Engineer: The target is a Cof-like hydrolase from Bacillota: MILENGTYVEDHDHVIMHQAMPLEEVKKVVHWCQERNLAFYLETNSGVYCNDQMIKDGPAVMIKYGQGKGADLSNATEKAKSFIDSFTLIHGDEFYREDVNKIDFIIRDDQDHLDAITAFPHLAHNTWGDKGDLALFSDLGPTGINKKTCH

The starting binder is a nanobody, numbered sequentially along its chain: QVQLQESGGGTVQPGGSLKLSCSAAPESTFFLASMGWFRQAPGQEREFVAGIRLFSGLPYYADSVKGRFTISRDNAMNAVYLQMNSVKAEDTAVYYCAANDGVGGILSEGDYDYWGQGTQVTVSS

Computed backbone of the complex, before any changes:
Amino acid sequence: MILENGTYVEDHDHVIMHQAMPLEEVKKVVHWCQERNLAFYLETNSGVYCNDQMIKDGPAVMIKYGQGKGADLSNATEKAKSFIDSFTLIHGDEFYREDVNKIDFIIRDDQDHLDAITAFPHLAHNTWGDKGDLALFSDLGPTGINKKTCH
Amino acid sequence: QVQLQESGGGTVQPGGSLKLSCSAAPESTFFLASMGWFRQAPGQEREFVAGIRLFSGLPYYADSVKGRFTISRDNAMNAVYLQMNSVKAEDTAVYYCAANDGVGGILSEGDYDYWGQGTQVTVSS
Repeated sequence: MILENGTYVEDHDHVIMHQAMPLEEVKKVVHWCQERNLAFYLETNSGVYCNDQMIKDGPAVMIKYGQGKGADLSNATEKAKSFIDSFTLIHGDEFYREDVNKIDFIIRDDQDHLDAITAFPHLAHNTWGDKGDLALFSDLGPTGINKKTCH
Repeated sequence: QVQLQESGGGTVQPGGSLKLSCSAAPESTFFLASMGWFRQAPGQEREFVAGIRLFSGLPYYADSVKGRFTISRDNAMNAVYLQMNSVKAEDTAVYYCAANDGVGGILSEGDYDYWGQGTQVTVSS
């Protein structure tokens, strides 16, 4: 760790980083998603990494998301595809990263979210993309993360 | 093509509060992926302050501002806000809004393609 003379001393330790999911949890969640053919991605400080199903299903879901936000839908198909194409496609063991903050997956209905809660009751679960049981995404992350844990 | 406009800068007393805003120009016909704030004091390198992934709302903070600053986004996802509370003399800087229309890292200048002109924040006395 580093630093001197009013310059940055540590690498990125002076920036609040979300606590990463334990690697074993990442492996279990990724396996769970792959078995169910779910479109998913990993959120990290350095980028967003997704599976093949996200490339396939993601653009249509992002169009729905934009509609719910009142976005101008001119050329929406092209913009949604471009947005999803900015995700980094990875495969196999490449998902087993130590810097994963959250894992998100596309849901067809609220039951997919409830199934994830049942499978991983020890992780934090949220939905987003629409209200209540019409949500478009479910996410999983570590529990206990709040402003007290990053001092 | 994205044009960012900061507002809300000015002079504030130590311990006071100030809210910065940044909005994207109407040319944004789809939501941005991320937005953030950087700051630069005279003679210093520009440094990360706070960032947010617009689609998930996941916020990131520099350690120096944790617990004092809060980043938030509007519902249309074309604006970001920085609530600055308990300000200190070392918060004096030009604050720059930054944005990107693809996903990537969040913490570095190189993660953002679009930049505003900056707004001055001065913590006096």

Where does it sit?

Analyst: Its CDR1 lies against target helix residues M62, K79 and F83. CDR2 reaches the target's H18, E43, N101 and W128, and CDR3 its N45, V48, S86 and F87. Every structure and binding effect here is computed, not measured. Mutations are in the binder, their contacts are on the target, and each candidate is compared with the template, the best design so far.

Engineer: Binder R53 hydrogen-bonds to the T44 backbone, while P59 rests on H18 and bonds to it through its own backbone. How does R53Y+P59L affect recognition?

Analyst: Predicted recognition suffers badly. No reliable docking emerges, so there are no new contacts to read. Losing arginine's hydrogen bond or proline's rigidity could each be responsible.

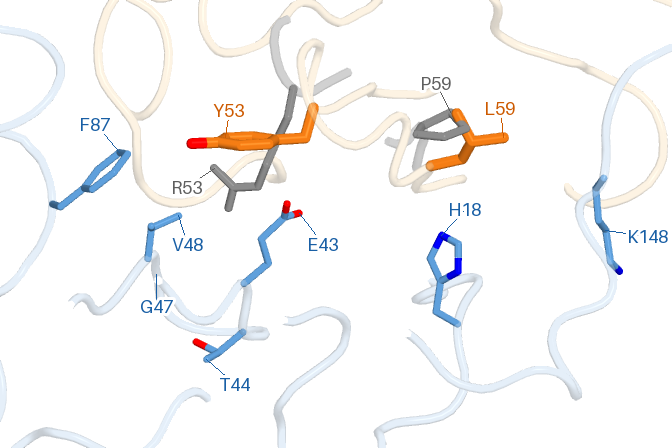
R53Y+P59L near target H18, E43 and T44, with old side chains gray, new ones orange and target residues blue. In every panel, a dashed line is a polar contact in that particular model; the text follows the consensus of the predictions, so the two can differ.

Engineer: Binder F31 lies against M62 and F83. True or false: F31G strengthens binding.

Analyst: False; predicted binding gets much weaker, again without a dependable pose. Glycine probably leaves this hydrophobic patch uncovered and loosens CDR1.

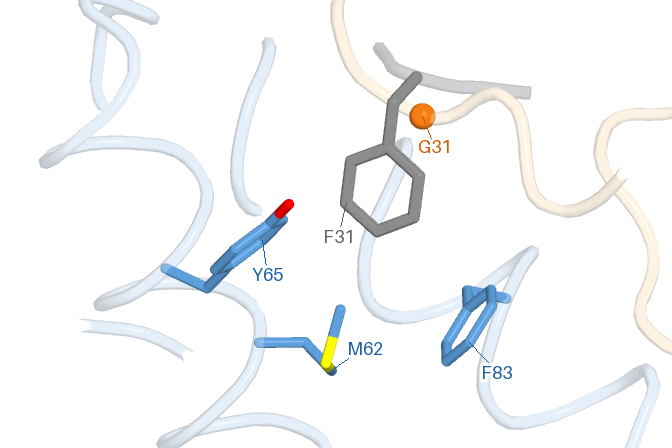
F31G beside target M62, Y65 and F83.

Engineer: Binder L58 touches H18 and N101, and I106 makes a backbone hydrogen bond with N45. Is L58W+I106W worse than the template?

Analyst: No, it is predicted to be better, and becomes the template. The binder shifts, and W58 adds K102 and P142 to leucine's partners. W106 lies against N45 and bonds to its backbone. The broad rings plausibly cover more surface, though neither can take the credit alone.

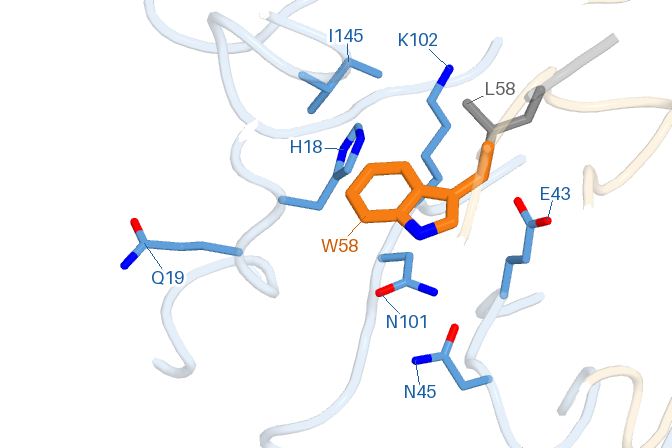
L58W with target H18, N101 and K102.

Engineer: Binder S56 hydrogen-bonds to E43 and touches K102. Would S56M+W106L, which also replaces that ring on N45, make the binder better?

Analyst: Probably not; the prediction is worse. In a shifted pose, M56 reaches Y41, V48 and F87 but gives up the E43 bond, while L106 only grazes N45. The new hydrophobic contacts apparently cannot repay those losses.

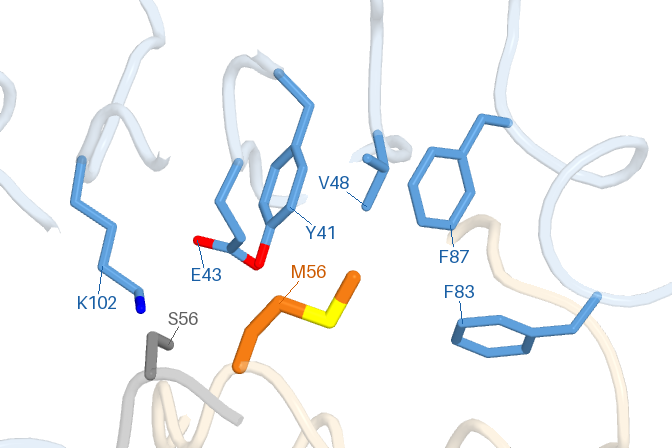
S56M among target Y41, E43, V48 and F87.

Engineer: Binder G104 skims N45, S46 and G47, and W106 still holds N45. Tighter or looser binding after G104N+W106Y?

Analyst: Much looser, by prediction. The pose moves and N104 finds no lasting partner. Y106 touches N45 without the backbone bond, so tyrosine may be a poor substitute for tryptophan here.

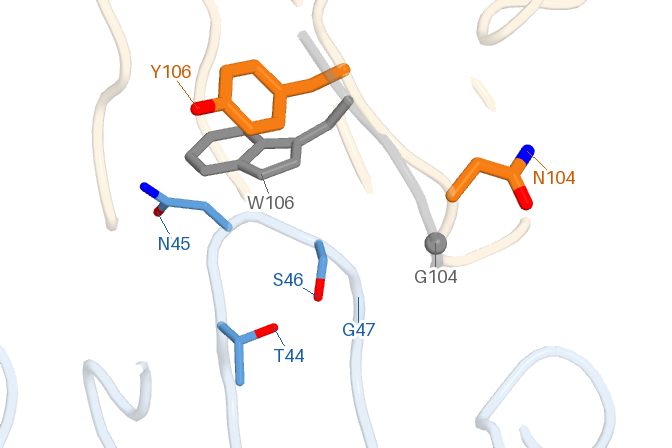
G104N+W106Y near target N45, S46 and G47.

Engineer: Back to binder S56, bonded to E43. What does S56R alone do to recognition?

Analyst: Predicted recognition suffers greatly. R56 forms a salt bridge with D139 and touches N126 and W128, but the E43 bond goes. As the binder shifts, W58 loses K102 and W106 loses its backbone bond. A long side chain here seems to unseat the other contacts.

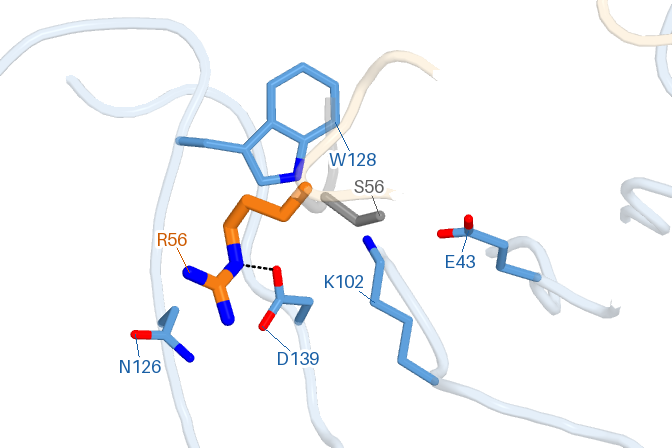
S56R with target E43, N126, W128 and D139.

Engineer: Binder W58 spans H18, N101, K102 and P142, while G102 brushes S86. True or false: W58R+G102H strengthens binding.

Analyst: False; modelled binding is far weaker. H102 gains contact with S82 and S86, but R58 keeps only N101, now with a hydrogen bond. A flexible, charged chain probably cannot replace the broad ring.

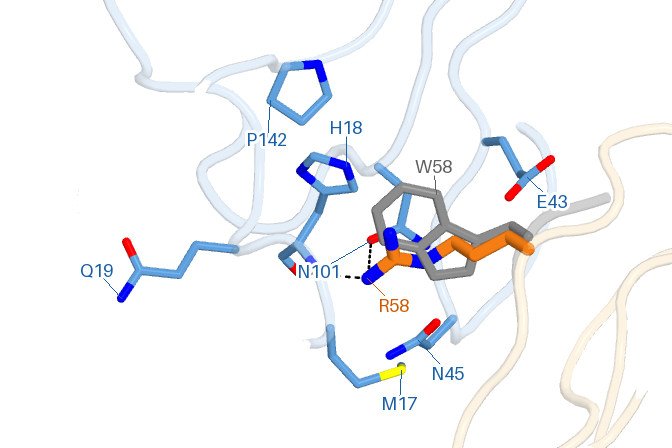
W58R near target H18, N101 and P142.

Engineer: Is W58L+W106Y worse than the template? It replaces both tryptophans, one spanning H18 to P142 and the other on N45.

Analyst: Yes, the prediction is far worse. The binder shifts, L58 retains only N101, and Y106 has no stable contact. That supports the value of the tryptophan pair without separating their contributions.

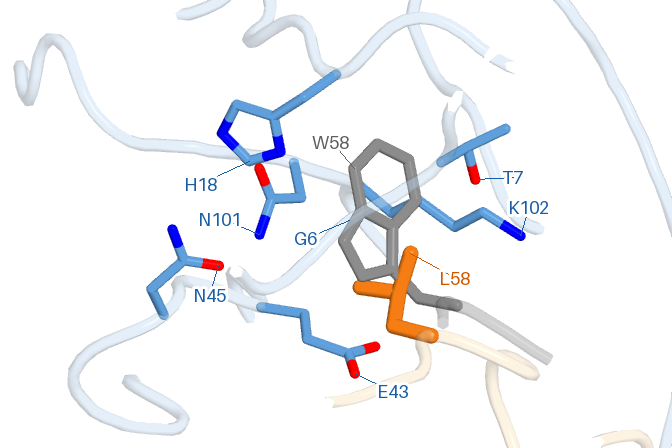
W58L near target H18, N101 and K102.

Engineer: Binder G102 brushes S86. V103 sits among V48, F83, S86 and F87, its backbone bonded to S86. Would G102N+V103F improve things?

Analyst: Probably, yes; it is predicted to bind better and is the new template. N102 rests on S86, while F103 keeps the backbone bond and adds Y41. With the shift in pose, binder D101 forms a salt bridge to target K79. Phenylalanine plausibly fills this aromatic pocket more fully, although the mutations arrive together.

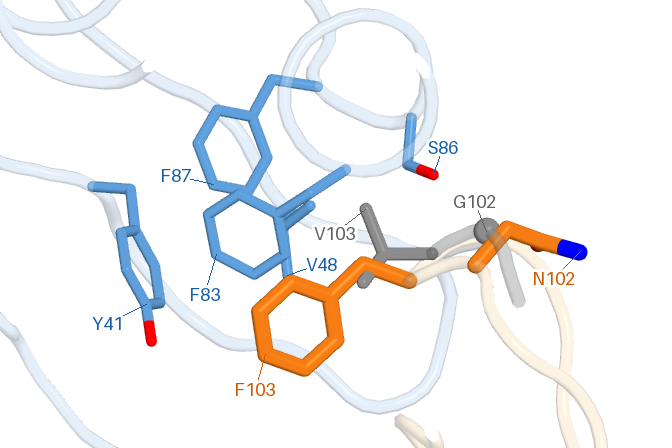
G102N+V103F with target Y41, V48, F83, S86 and F87.

Engineer: Binder F55 now contacts Y65, F83 and W128, and Y60 lies on N45. Tighter or looser after F55L+Y60Q?

Analyst: The prediction is far looser. L55 keeps those partners and adds M62, and Q60 hydrogen-bonds to N45, but binder W58 slips off Q19 and P142. Leucine may touch the aromatic residues without fitting them as a flat ring does.

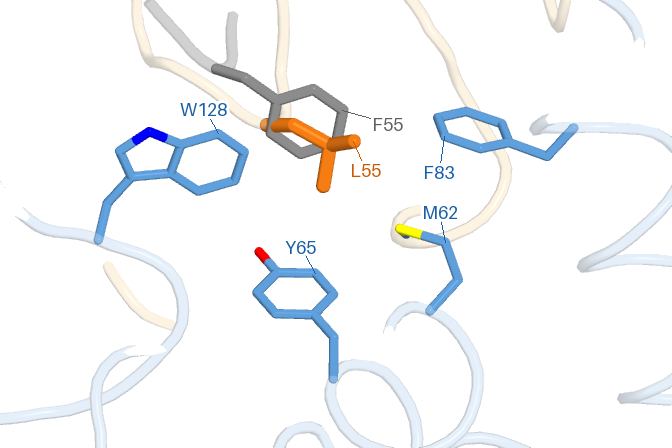
F55L among target M62, Y65, F83 and W128.

Engineer: Binder F103 occupies the pocket of Y41, V48, F83 and F87, while S108 has no regular partner. How does F103P+S108R affect recognition?

Analyst: Predicted recognition looks essentially the same, so the template stays. P103 touches F83, S86 and F87 but loses Y41, V48 and the backbone bond. R108 finds no partner either. The contacts do not explain why so little changes.

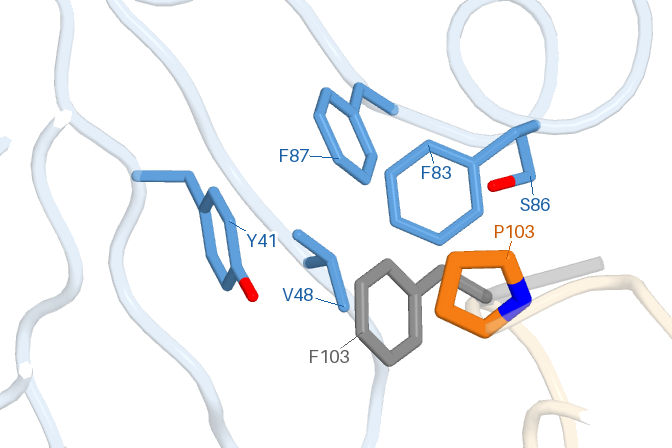
F103P with target Y41, V48, F83, S86 and F87.

Engineer: Binder G104 now grazes G47 and S86. True or false: G104R strengthens binding.

Analyst: True, predicted binding improves, and this becomes the template. R104 settles against S86, although the bridge from binder D101 to target K79 disappears. The likely benefit is a long side chain reaching the helix surface, which the earlier asparagine did not do. No new salt bridge appears.

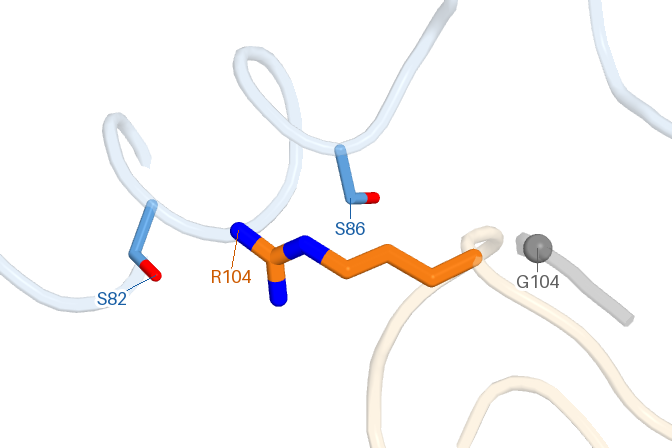
G104R beside target S82 and S86.

Engineer: Binder F55 still meets Y65, F83 and W128, and N102 only brushes F83 and S86. Is F55L+N102D worse than the template?

Analyst: Yes, much worse in the prediction. L55 trades Y65 for M62, and D102 hardly reaches S86. Binder R53 gains a salt bridge with E43, but W58 loses P142 and R104 loses S86. Both candidates with L55 shift and fare badly, which casts suspicion on leucine without isolating it.

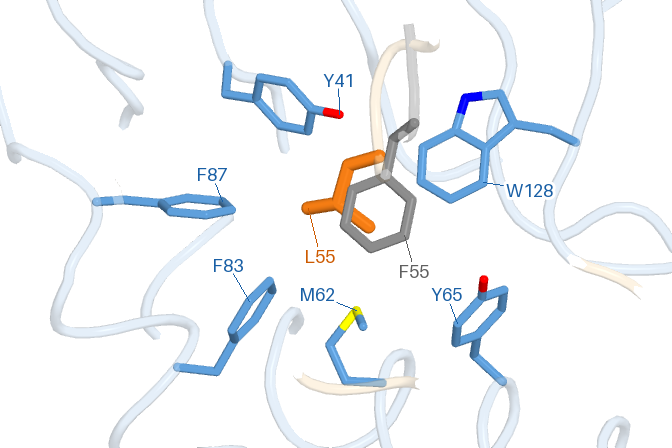
F55L near target M62, Y65, F83 and W128.

Engineer: Binder D101 makes only glancing contact with F83. Would D101F make the binder better?

Analyst: Probably not; it is predicted to be worse. F101 gets no better hold on F83, and the contacts offer no clear cause. Aspartate may help shape the loop or complement target K79.

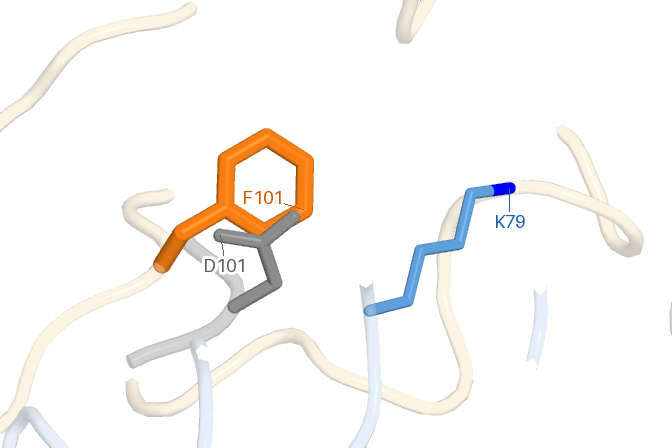
D101F near target K79.

Engineer: Binder F31 covers M62 and F83, and Y60 touches N45. Tighter or looser after F31Y+Y60R?

Analyst: Computed binding is far looser. R60 still touches N45, but Y31 leaves both partners for K79, and binder F30 loses L73. The added hydroxyl may be unwelcome in that hydrophobic patch, though R60 could share the blame.

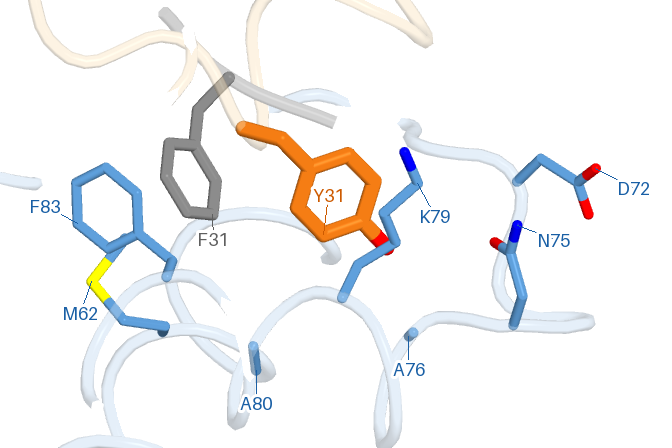
F31Y with target M62, K79 and F83.

Engineer: Binder P59 no longer has a consistent contact. What does P59R do to recognition?

Analyst: Predicted recognition suffers severely. R59 merely skims L3, E4 and N5, while binder Y60 loses N45 and R104 loses S86. Proline probably matters by shaping CDR2, which would also fit the earlier candidate containing P59L.

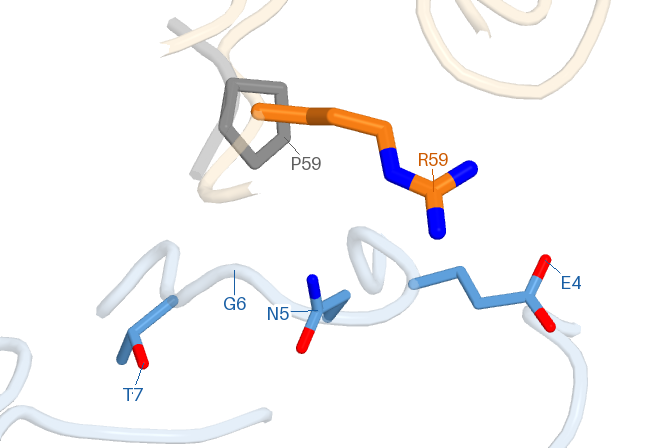
P59R near target E4, N5 and G6.

Engineer: Binder F103 remains among Y41, V48, F83 and F87, its backbone bonded to S86. True or false: F103P alone strengthens binding.

Analyst: False; predicted binding gets weaker. P103 keeps V48, F83 and F87 and makes a backbone bond with V48, but loses Y41 and the S86 bond. Neighbouring R104 also leaves S86. The earlier, neutral proline candidate had R108 and no R104 contact to lose, so the cost may depend on context.

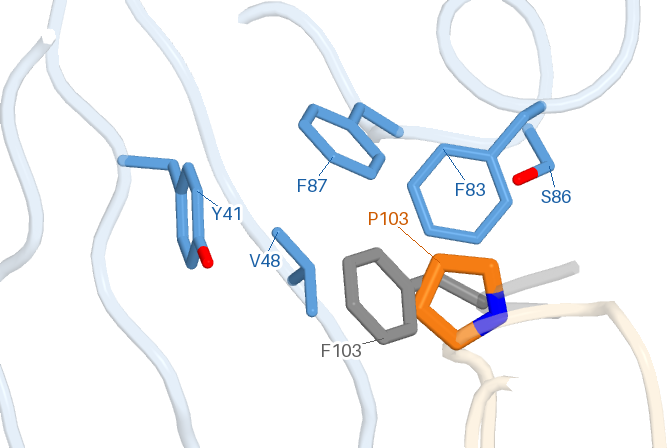
F103P among target Y41, V48, F83 and F87.

Engineer: Binder W58 covers H18, N101, K102 and P142, and N102 grazes F83 and S86. Is W58H+N102E worse than the template?

Analyst: Yes, it is predicted to be far worse. E102 rests on S86, but H58 holds only N101. In the shifted pose, R104 leaves S86 and W106 bonds to N45 differently, losing its backbone. Histidine is probably too small to span this surface, though the glutamate may also contribute.

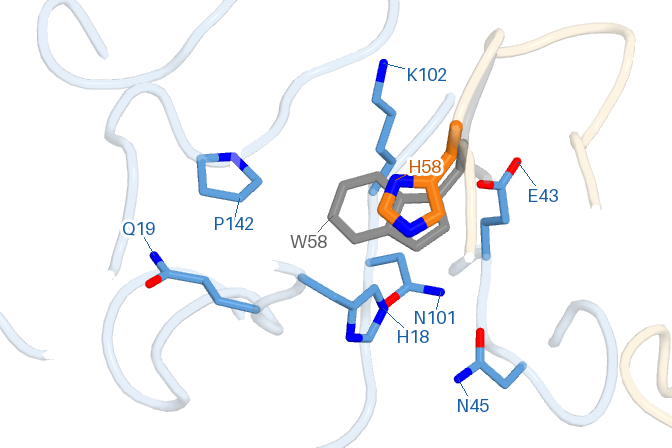
W58H with target H18, N101, K102 and P142.

Engineer: Which design comes out best overall?

Analyst: The one carrying L58W+G102N+V103F+G104R+I106W, with a confidently modelled interface and far better predicted binding than the start: QVQLQESGGGTVQPGGSLKLSCSAAPESTFFLASMGWFRQAPGQEREFVAGIRLFSGWPYYADSVKGRFTISRDNAMNAVYLQMNSVKAEDTAVYYCAANDNFRGWLSEGDYDYWGQGTQVTVSS

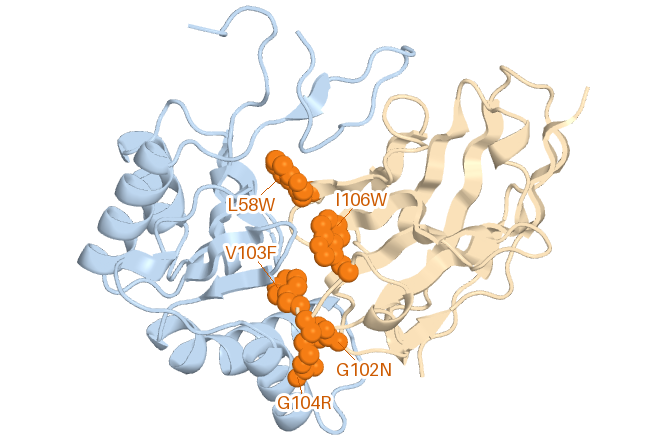
The final complex, with the target pale blue, the binder pale orange and side chains that differ from the start as orange spheres.

Engineer: So what does this target want from a binder?

Analyst: The predictions favor broad aromatic coverage. That means binder F30 along the target's L73, A76 and K79, F31 on M62 and F83, F55 against Y65, F83 and W128, and F103 in the pocket of Y41, V48, F83 and F87. They favor tryptophan at binder 58, spanning target H18 to P142, and at 106, on N45. Polar support comes from binder R53 bonding to the T44 backbone, a small S56 bonding to E43, and R104 lying on S86.

They argue against removing the ring at binder 31, lengthening 56, or replacing P59 or D101, even though those last two touch little. Smaller residues at 55, 58 and 106 and acidic ones at 102 also look unfavorable, on evidence from paired mutations only. A new contact, even a salt bridge, seems a poor trade when it dislodges the existing ones.